Interviewer: What is the target?

Designer: It is a DUF2185 domain-containing protein from Pseudomonadota, possibly just one domain of it, and the binder is a nanobody. All structures and effects here come from a prediction model, not from measurement.

Interviewer: The target sequence is MLWKFEDPQNVAVFVNRRAIQDGGWIARVVHDDDDGAWQFHAHGSEEVDEKDIMILSLRNIVKKDSTIMQLADLPYGWHAWRETKSSPWKRGKRV

The starting nanobody is QVQLVESGGGLVQAGGSLRLSCAASGIISGRFILAWYRQDPGKQRALVARINFNNRTKYDDSVKGRFTISRDNAKNTVHLQMNSLKPEDTAVYYCNARFSPISYHYWGQGTQVTVSS

Structure prediction before any mutation:
Amino acid sequence: MLWKFEDPQNVAVFVNRRAIQDGGWIARVVHDDDDGAWQFHAHGSEEVDEKDIMILSLRNIVKKDSTIMQLADLPYGWHAWRETKSSPWKRGKRV
Amino acid sequence: QVQLVESGGGLVQAGGSLRLSCAASGIISGRFILAWYRQDPGKQRALVARINFNNRTKYDDSVKGRFTISRDNAKNTVHLQMNSLKPEDTAVYYCNARFSPISYHYWGQGTQVTVSS
């Protein structure tokens, strides 16, 4: 697998645990412009508390869902979302 | 849980310096983004300076070269060194902490900075 992110494979990323636990999938990705961090969120997560967030490597996230590699060029301050695990990623600038 | 307490504001002559400090208590990790905002009457709070957990900084253009933000994660403090102050720097300054995956911010009560000519 060709690594497409500018970030190192072992960079720390934020993950909502519901996105990687049984029955979950990554439904939304944020490339935050405040801290430059990648965030991976579950479907239907309206209220996220600090305790919901895990810190993992980007490599572990790509192993979990290889479609994440399609987002390697997502600019700072942008986000991506999809309606189902099999849906194509949509992307837009966060306002 | 998270409480932010600012200090170091006051009255200063134009051209002078002030150092704002903010002590954070409660559960605050080194992964929080720390910032200083200012508020002018009738307006929304505006970012003055921000520092993330990797010590990368961002400044409003009006303060670049004059203000320096810094953090000490061991003491859970953030500072704003304000040099070459101008009357237009007069405002209430707020300490801010944000954990970027969550939507809410933690705010201090604010400290008044007044710069006289």

Numbering runs sequentially along each chain, with no antibody scheme. What is the site like?

Designer: The target offers an acidic cluster, D32, D34 and D35, and a hydrophobic patch of F14, I53 and I55. Nearby are V11, A12 and Q39, and a stretch from V48 to E50. All three of the binder's CDR loops reach this surface.

Interviewer: What does the binder mutation F32S do? That CDR1 phenylalanine only grazes the target's E50.

Designer: Predicted binding is much weaker, and the variant has no reliable pose. So faint a contact cannot explain that; perhaps the ring supports the loop itself.

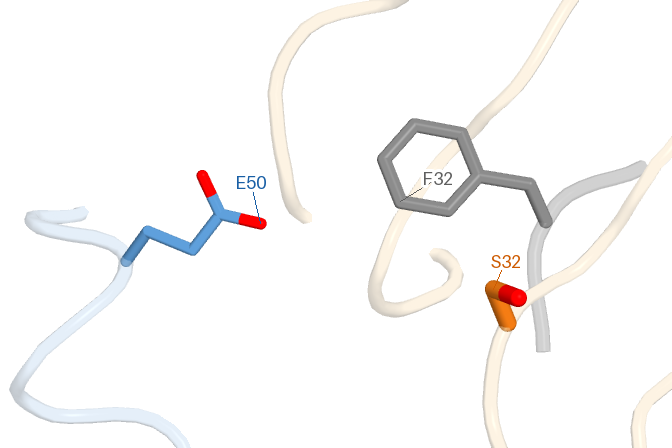
F32S beside target E50, with the old side chain gray, the new one orange and the target blue, as in the other close-ups. In every panel, a dashed line is a polar contact in that particular model; the text follows the consensus of the predictions, so the two can differ.

Interviewer: How about I33R, N52P and P101T together? I33 rests on target D34 and D35, N52 hydrogen-bonds to D35's backbone, and P101 lies against target F14, Q39 and I53.

Designer: The calculation strongly disfavors the variant and finds no convincing complex. Arginine might seem suited to aspartates, but moving prolines in and out could reshape two loops. No single mutation can be blamed.

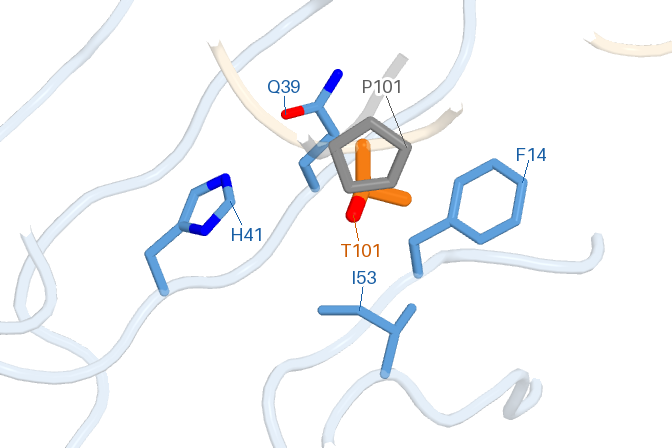
P101T with target F14, Q39, H41 and I53.

Interviewer: And F99I? This CDR3 ring sits against the target's F14, E50 and I53.

Designer: Computed binding goes down, and the pose becomes uncertain. Isoleucine is hydrophobic too, so the shape of the flat ring probably matters.

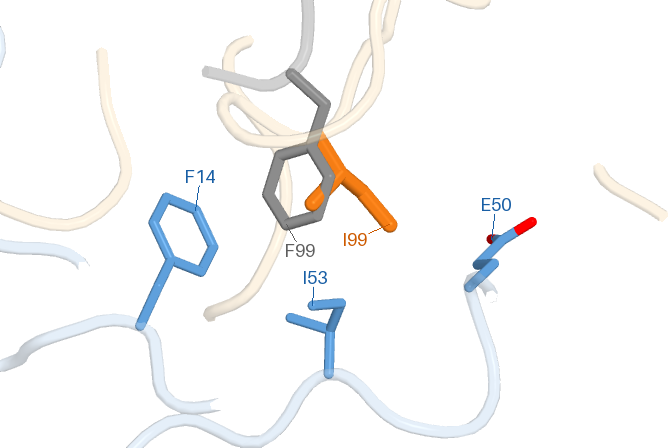
F99I with target F14, E50 and I53.

Interviewer: Next door is S100Q. The serine hydrogen-bonds to target D35 and, through its backbone, to Q39.

Designer: The predicted effect is positive, and this becomes the best design so far. Glutamine keeps both bonds, adds one to target D32 and leans on F14. Its longer reach probably lets the amide serve two aspartates. Elsewhere, binder R31 gains a salt bridge to target E50, while binder I33 loosens from the aspartates.

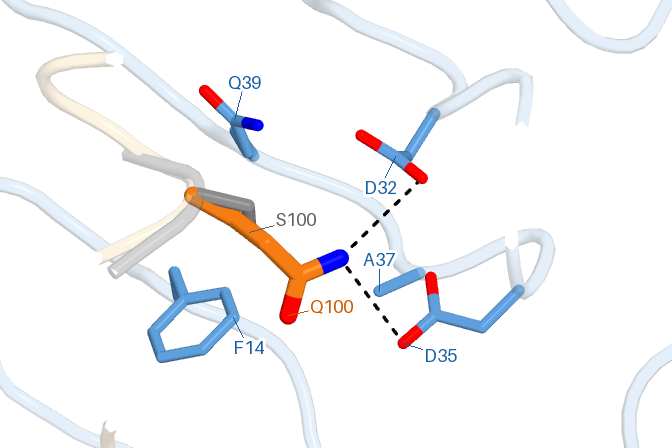
S100Q among target F14, D32, D35, A37 and Q39.

Interviewer: With Q100 carried forward, what about R31L, R50P and I102F? R31 pairs with target E50, bonds to I53's backbone and touches I55. R50 forms a salt bridge with target D34, and I102 meets V48.

Designer: It is a far poorer predicted binder, with no dependable pose. Losing two positive charges against an acidic surface is a plausible cause, as is proline disturbing the binder's fold.

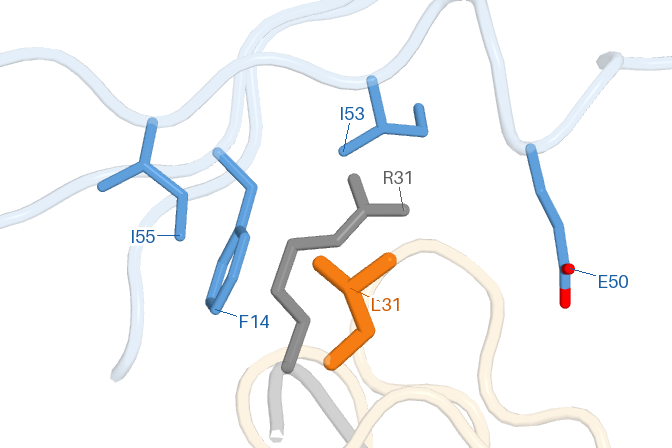
R31L with target F14, E50, I53 and I55.

Interviewer: Take R31K, N54I and P101S. R31 and P101 have the contacts already described, and N54 just brushes target A12.

Designer: Computed binding drops sharply, and no placement is trustworthy. Lysine keeps the charge but lacks arginine's forked hydrogen-bonding group, and serine lacks proline's rigidity. Any of the three could contribute.

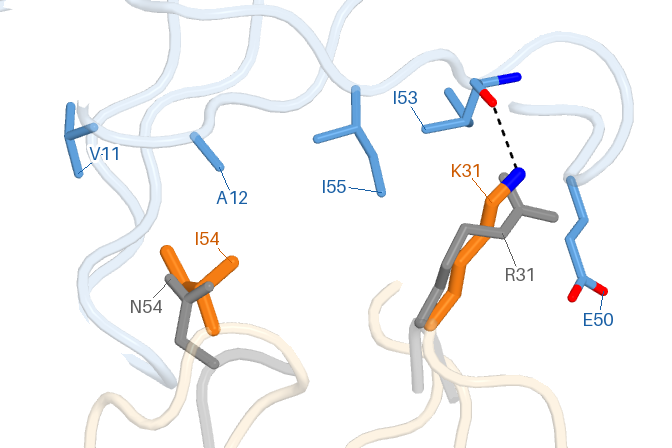
R31K and N54I with target V11, A12, E50, I53 and I55.

Interviewer: What of R50K, P101N and S103A? R50 pairs with target D34, P101 covers the hydrophobic patch, and S103 has no lasting contact.

Designer: The predicted effect is strongly negative, and the complex is left unresolved. A polar asparagine may suit target F14 and I53 poorly, though the other mutations are not separated from it.

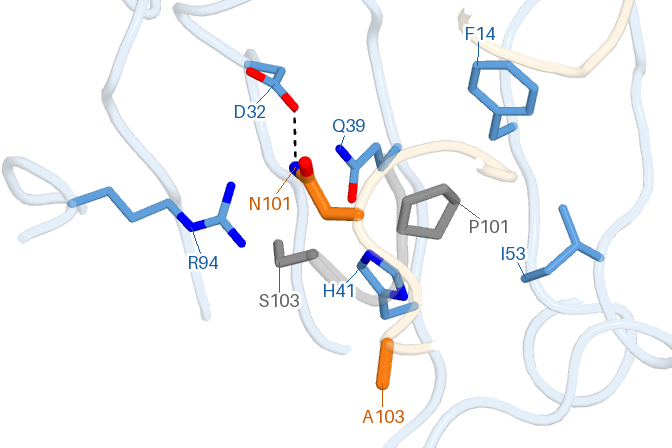
P101N and S103A with target F14, D32, Q39, H41, I53 and R94.

Interviewer: Then S29A, F53Y and F99Y? S29 makes no steady contact, F53 now touches target F14 and A37, and F99 meets F14, E50 and I53.

Designer: This variant is heavily disfavored by the calculation and lacks a credible pose. Both rings gain a hydroxyl near hydrophobic surface, which may be costly to bury without a partner.

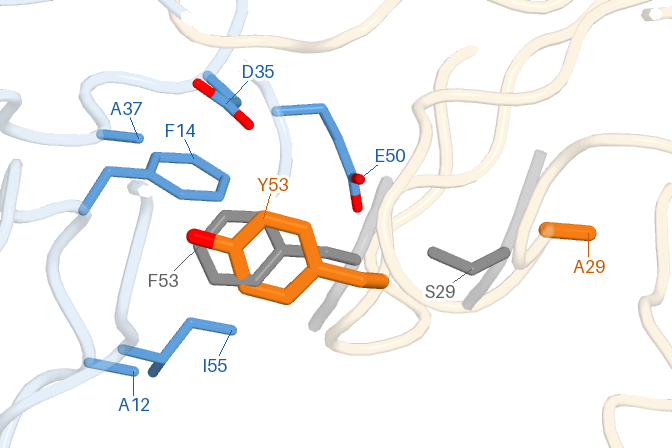
F53Y and S29A, laid onto the earlier design's pose, with target A12, F14, D35, A37, E50 and I55.

Interviewer: What happens with G30I? The glycine has no consistent contact with the target.

Designer: Predicted binding is far weaker, with no settled pose. Contacts offer no explanation, but CDR1 may need a backbone shape that glycine allows and a branched residue resists.

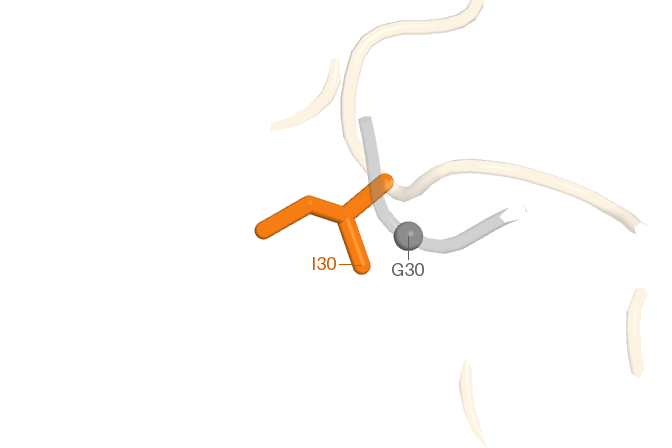
G30I, with no target residue close enough to be drawn.

Interviewer: Consider I33V, N52D and P101R. I33 now skims target D34 and D35, N52 hydrogen-bonds to D35, and P101 still lies on F14, Q39 and I53.

Designer: Computed binding falls steeply, and the model cannot place the binder with confidence. Aspartate at 52 would face a like charge, and arginine at 101 might crowd the patch. Either could be responsible.

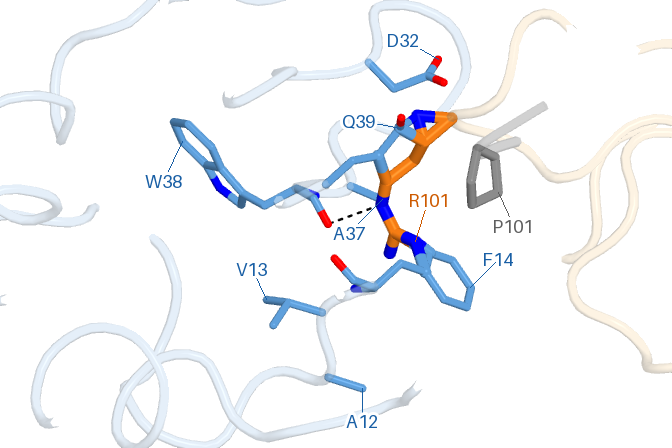
P101R with target A12, V13, F14, D32, A37, W38 and Q39.

Interviewer: How do I33L, F53M and I102L fare? I33 hardly reaches the aspartates, F53 touches target F14 and A37, and I102 only V48.

Designer: Predicted binding is much stronger, making this the best design so far. L33 settles on target D35, M53 spreads over A12, V13, F14 and I55, and L102 reaches V48, D49 and E50. Flexible methionine may follow the surface better than a rigid ring, and leucine branches farther from the backbone than isoleucine. Binder K58 loses a salt bridge to target D34, but the three mutations carry forward and share the credit.

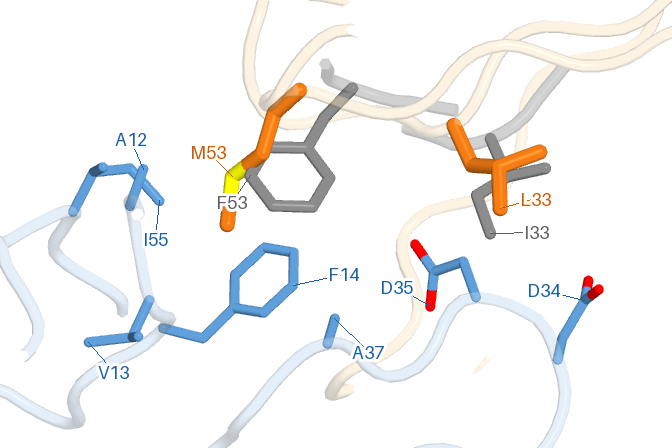
F53M and I33L with target A12, V13, F14, D34, D35, A37 and I55.

Interviewer: From there, what does R31S do? The arginine now hydrogen-bonds to the backbone of target E50 and I53 and rests on I55.

Designer: The variant is a poorer predicted binder. Serine touches target F14 and I55 but makes neither bond, presumably because it is too short. Binder L33 also comes off target D35.

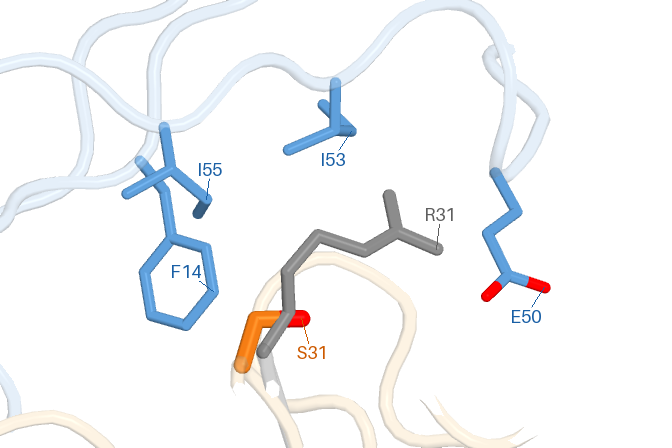
R31S with target F14, E50, I53 and I55.

Interviewer: And N54Y, N55G and Q100S? N54 now lies on target V11 and A12, bonding to A12's backbone. N55 has no steady contact, and Q100 bonds to target D32 and D35.

Designer: The predicted effect is large and negative. Y54 keeps the A12 bond and touches V11 and A37, while G55 stays out of contact. S100 bonds to target D35 and Q39 but misses D32. That fits glutamine's earlier advantage, although the CDR2 mutations may add to the loss.

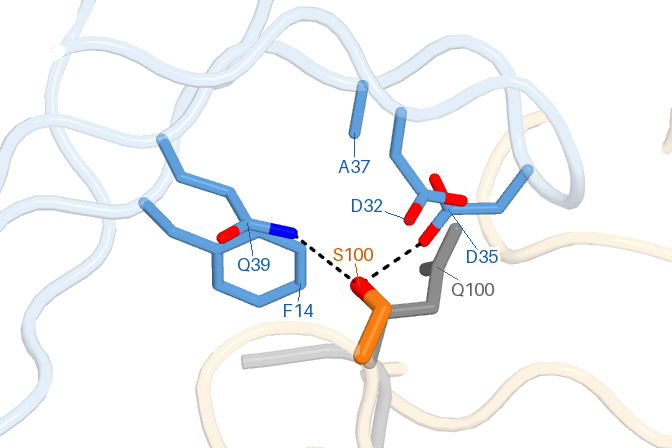
Q100S with target F14, D32, D35, A37 and Q39.

Interviewer: What about N54L alone, at that same contact with target V11 and A12?

Designer: The calculation disfavors it strongly, and no firm pose emerges. Leucine is close to asparagine in size, so the polar amide may be what counts, either for hydrogen bonding or for shaping the CDR2 turn.

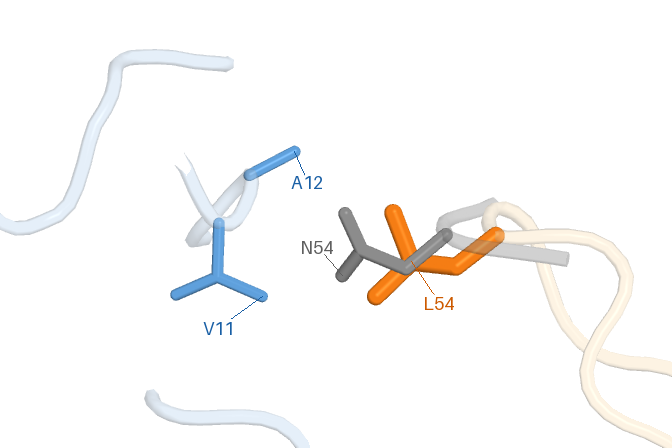
N54L beside target V11 and A12.

Interviewer: How does Q100Y do, replacing the glutamine that bonds to target D32 and D35?

Designer: Computed binding goes down a long way. Tyrosine packs against target F14, D35 and A37 and bonds to D35 and Q39's backbone, but not to D32. Binder R56 loses its salt bridge to target D7, and P101 and L102 each give up some packing. The ring probably displaces its neighbors while missing an aspartate.

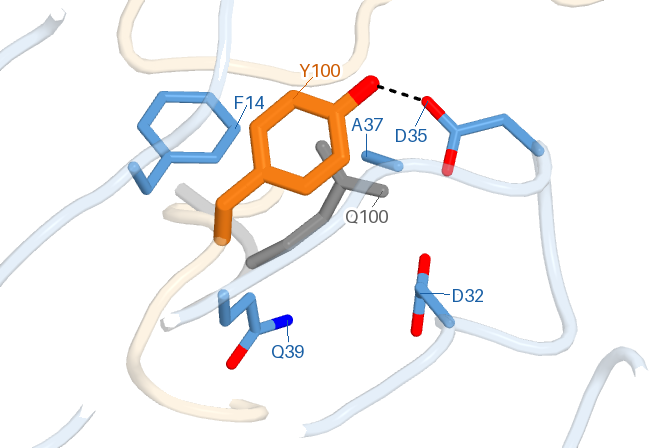
Q100Y with target F14, D32, D35, A37 and Q39.

Interviewer: What about R31K, L33W and N54T? R31 holds the backbone of target E50 and I53, L33 rests on D35, and N54 meets V11 and A12.

Designer: It is a much poorer predicted binder. K31 pairs with target E50 and keeps the I53 bond, and W33 covers D34 and bonds to D35. However, T54 loses contact, binder Q100 releases target D35, and P101 leaves target Q39 and I53. Tryptophan's bulk may push CDR3 aside, though that is not isolated.

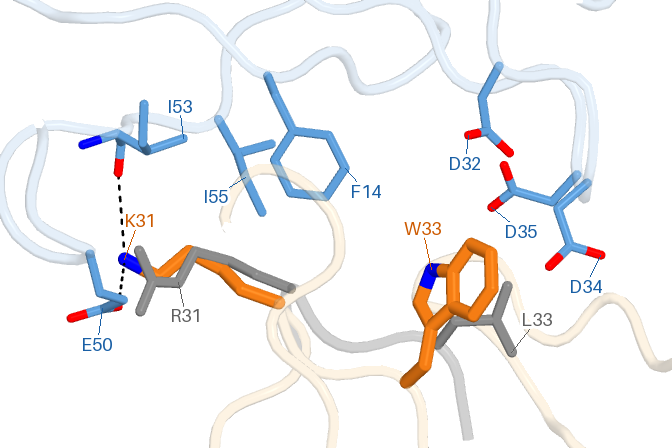
R31K and L33W with target F14, D32, D34, D35, E50, I53 and I55.

Interviewer: Then L33F, N54L and F99L? The old residues touch target D35, V11 and A12, and F14, E50 and I53, respectively.

Designer: Predicted binding weakens greatly, without a reliable pose. N54L did that by itself, so this variant says little about the other two.

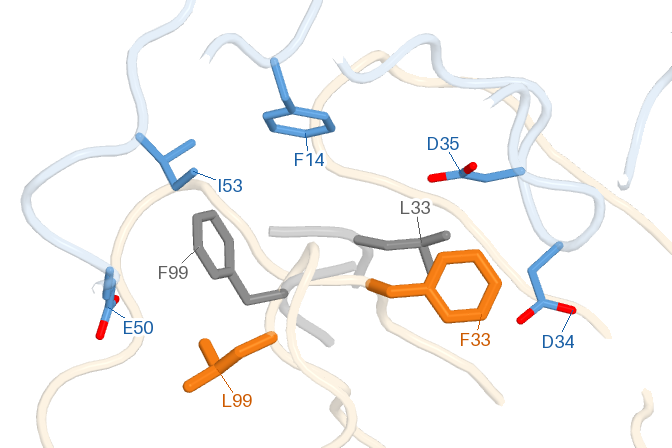
L33F and F99L with target F14, D34, D35, E50 and I53.

Interviewer: What comes of R31I, M53I and R98Y? R31 makes its backbone bonds, M53 covers target A12, V13, F14 and I55, and R98 forms a salt bridge with D34.

Designer: The predicted effect is negative. I31 keeps only target I55, the isoleucine at binder position 53 keeps only A12 and F14, and Y98 scarcely meets D34. Binder Q100 also loses target D32. Lost reach and lost charge could both contribute.

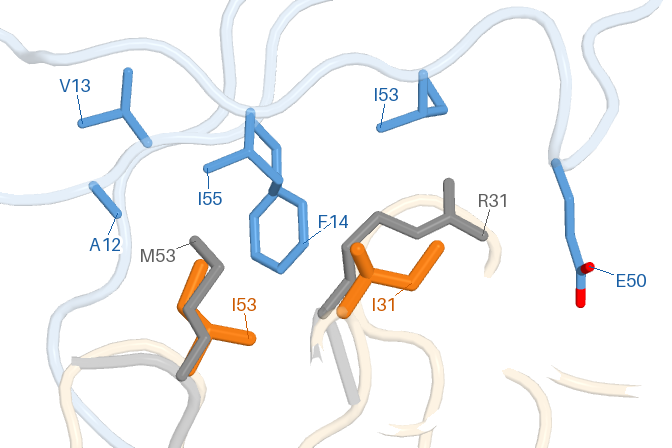
M53I and R31I with target A12, V13, F14, E50, I53 and I55.

Interviewer: And F99Y by itself, where phenylalanine meets target F14, E50 and I53?

Designer: Computed binding goes down. Tyrosine keeps F14 and E50 but loses I53, and the binder's R31 bond to E50 and P101 contact with Q39 disappear. As with isoleucine here, a close fit seems to be disturbed.

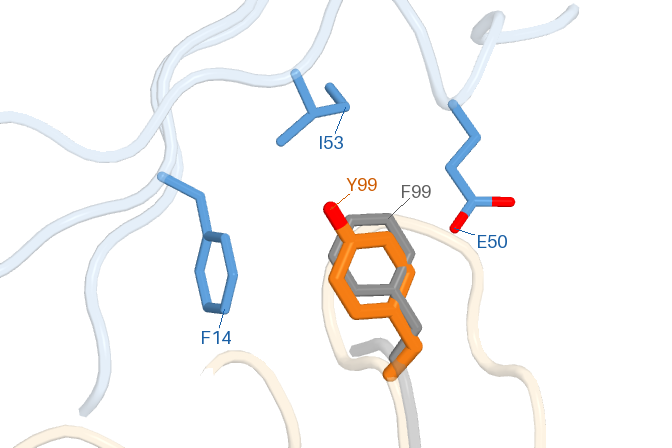
F99Y with target F14, E50 and I53.

Interviewer: Which design is best overall?

Designer: The one combining S100Q with I33L, F53M and I102L. Its modelled interface is confident, and its predicted binding is far stronger than the start's.

Its sequence is QVQLVESGGGLVQAGGSLRLSCAASGIISGRFLLAWYRQDPGKQRALVARINMNNRTKYDDSVKGRFTISRDNAKNTVHLQMNSLKPEDTAVYYCNARFQPLSYHYWGQGTQVTVSS

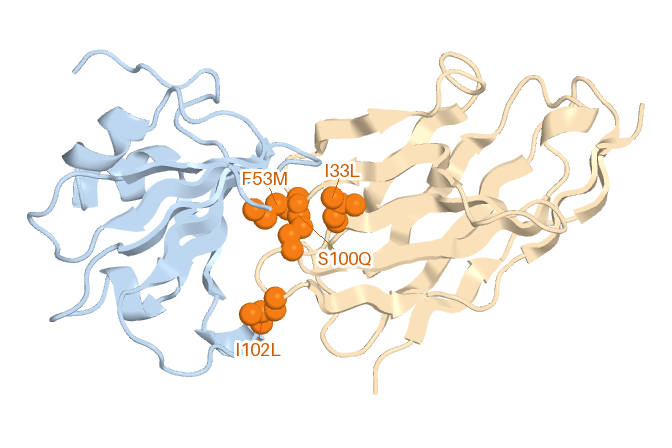
The whole final complex, target pale blue and binder pale orange, with side chains that differ from the start as orange spheres.

Interviewer: So what does this target want from a binder?

Designer: The predictions favor positive charges and hydrogen-bond donors at the target's aspartates. Binder R50 and R98 pair with D34, R56 with D7, N52 bonds to D35, and Q100 spans D32 and D35. Along the target's backbone, they favor a long donor at binder position 31 and asparagine at 54.

On the hydrophobic patch, they favor phenylalanine at binder position 99 and, as a group, methionine at 53 with leucines at the flanking sites 33 and 102. Proline at 101 looks worth keeping, although it is only ever changed alongside other residues.

The calculations argue against serine at 31, leucine at 54, isoleucine or tyrosine at 99, and tyrosine at 100. They also favor leaving binder G30 and F32 alone, since residues that hardly meet the target may still shape the loop that does.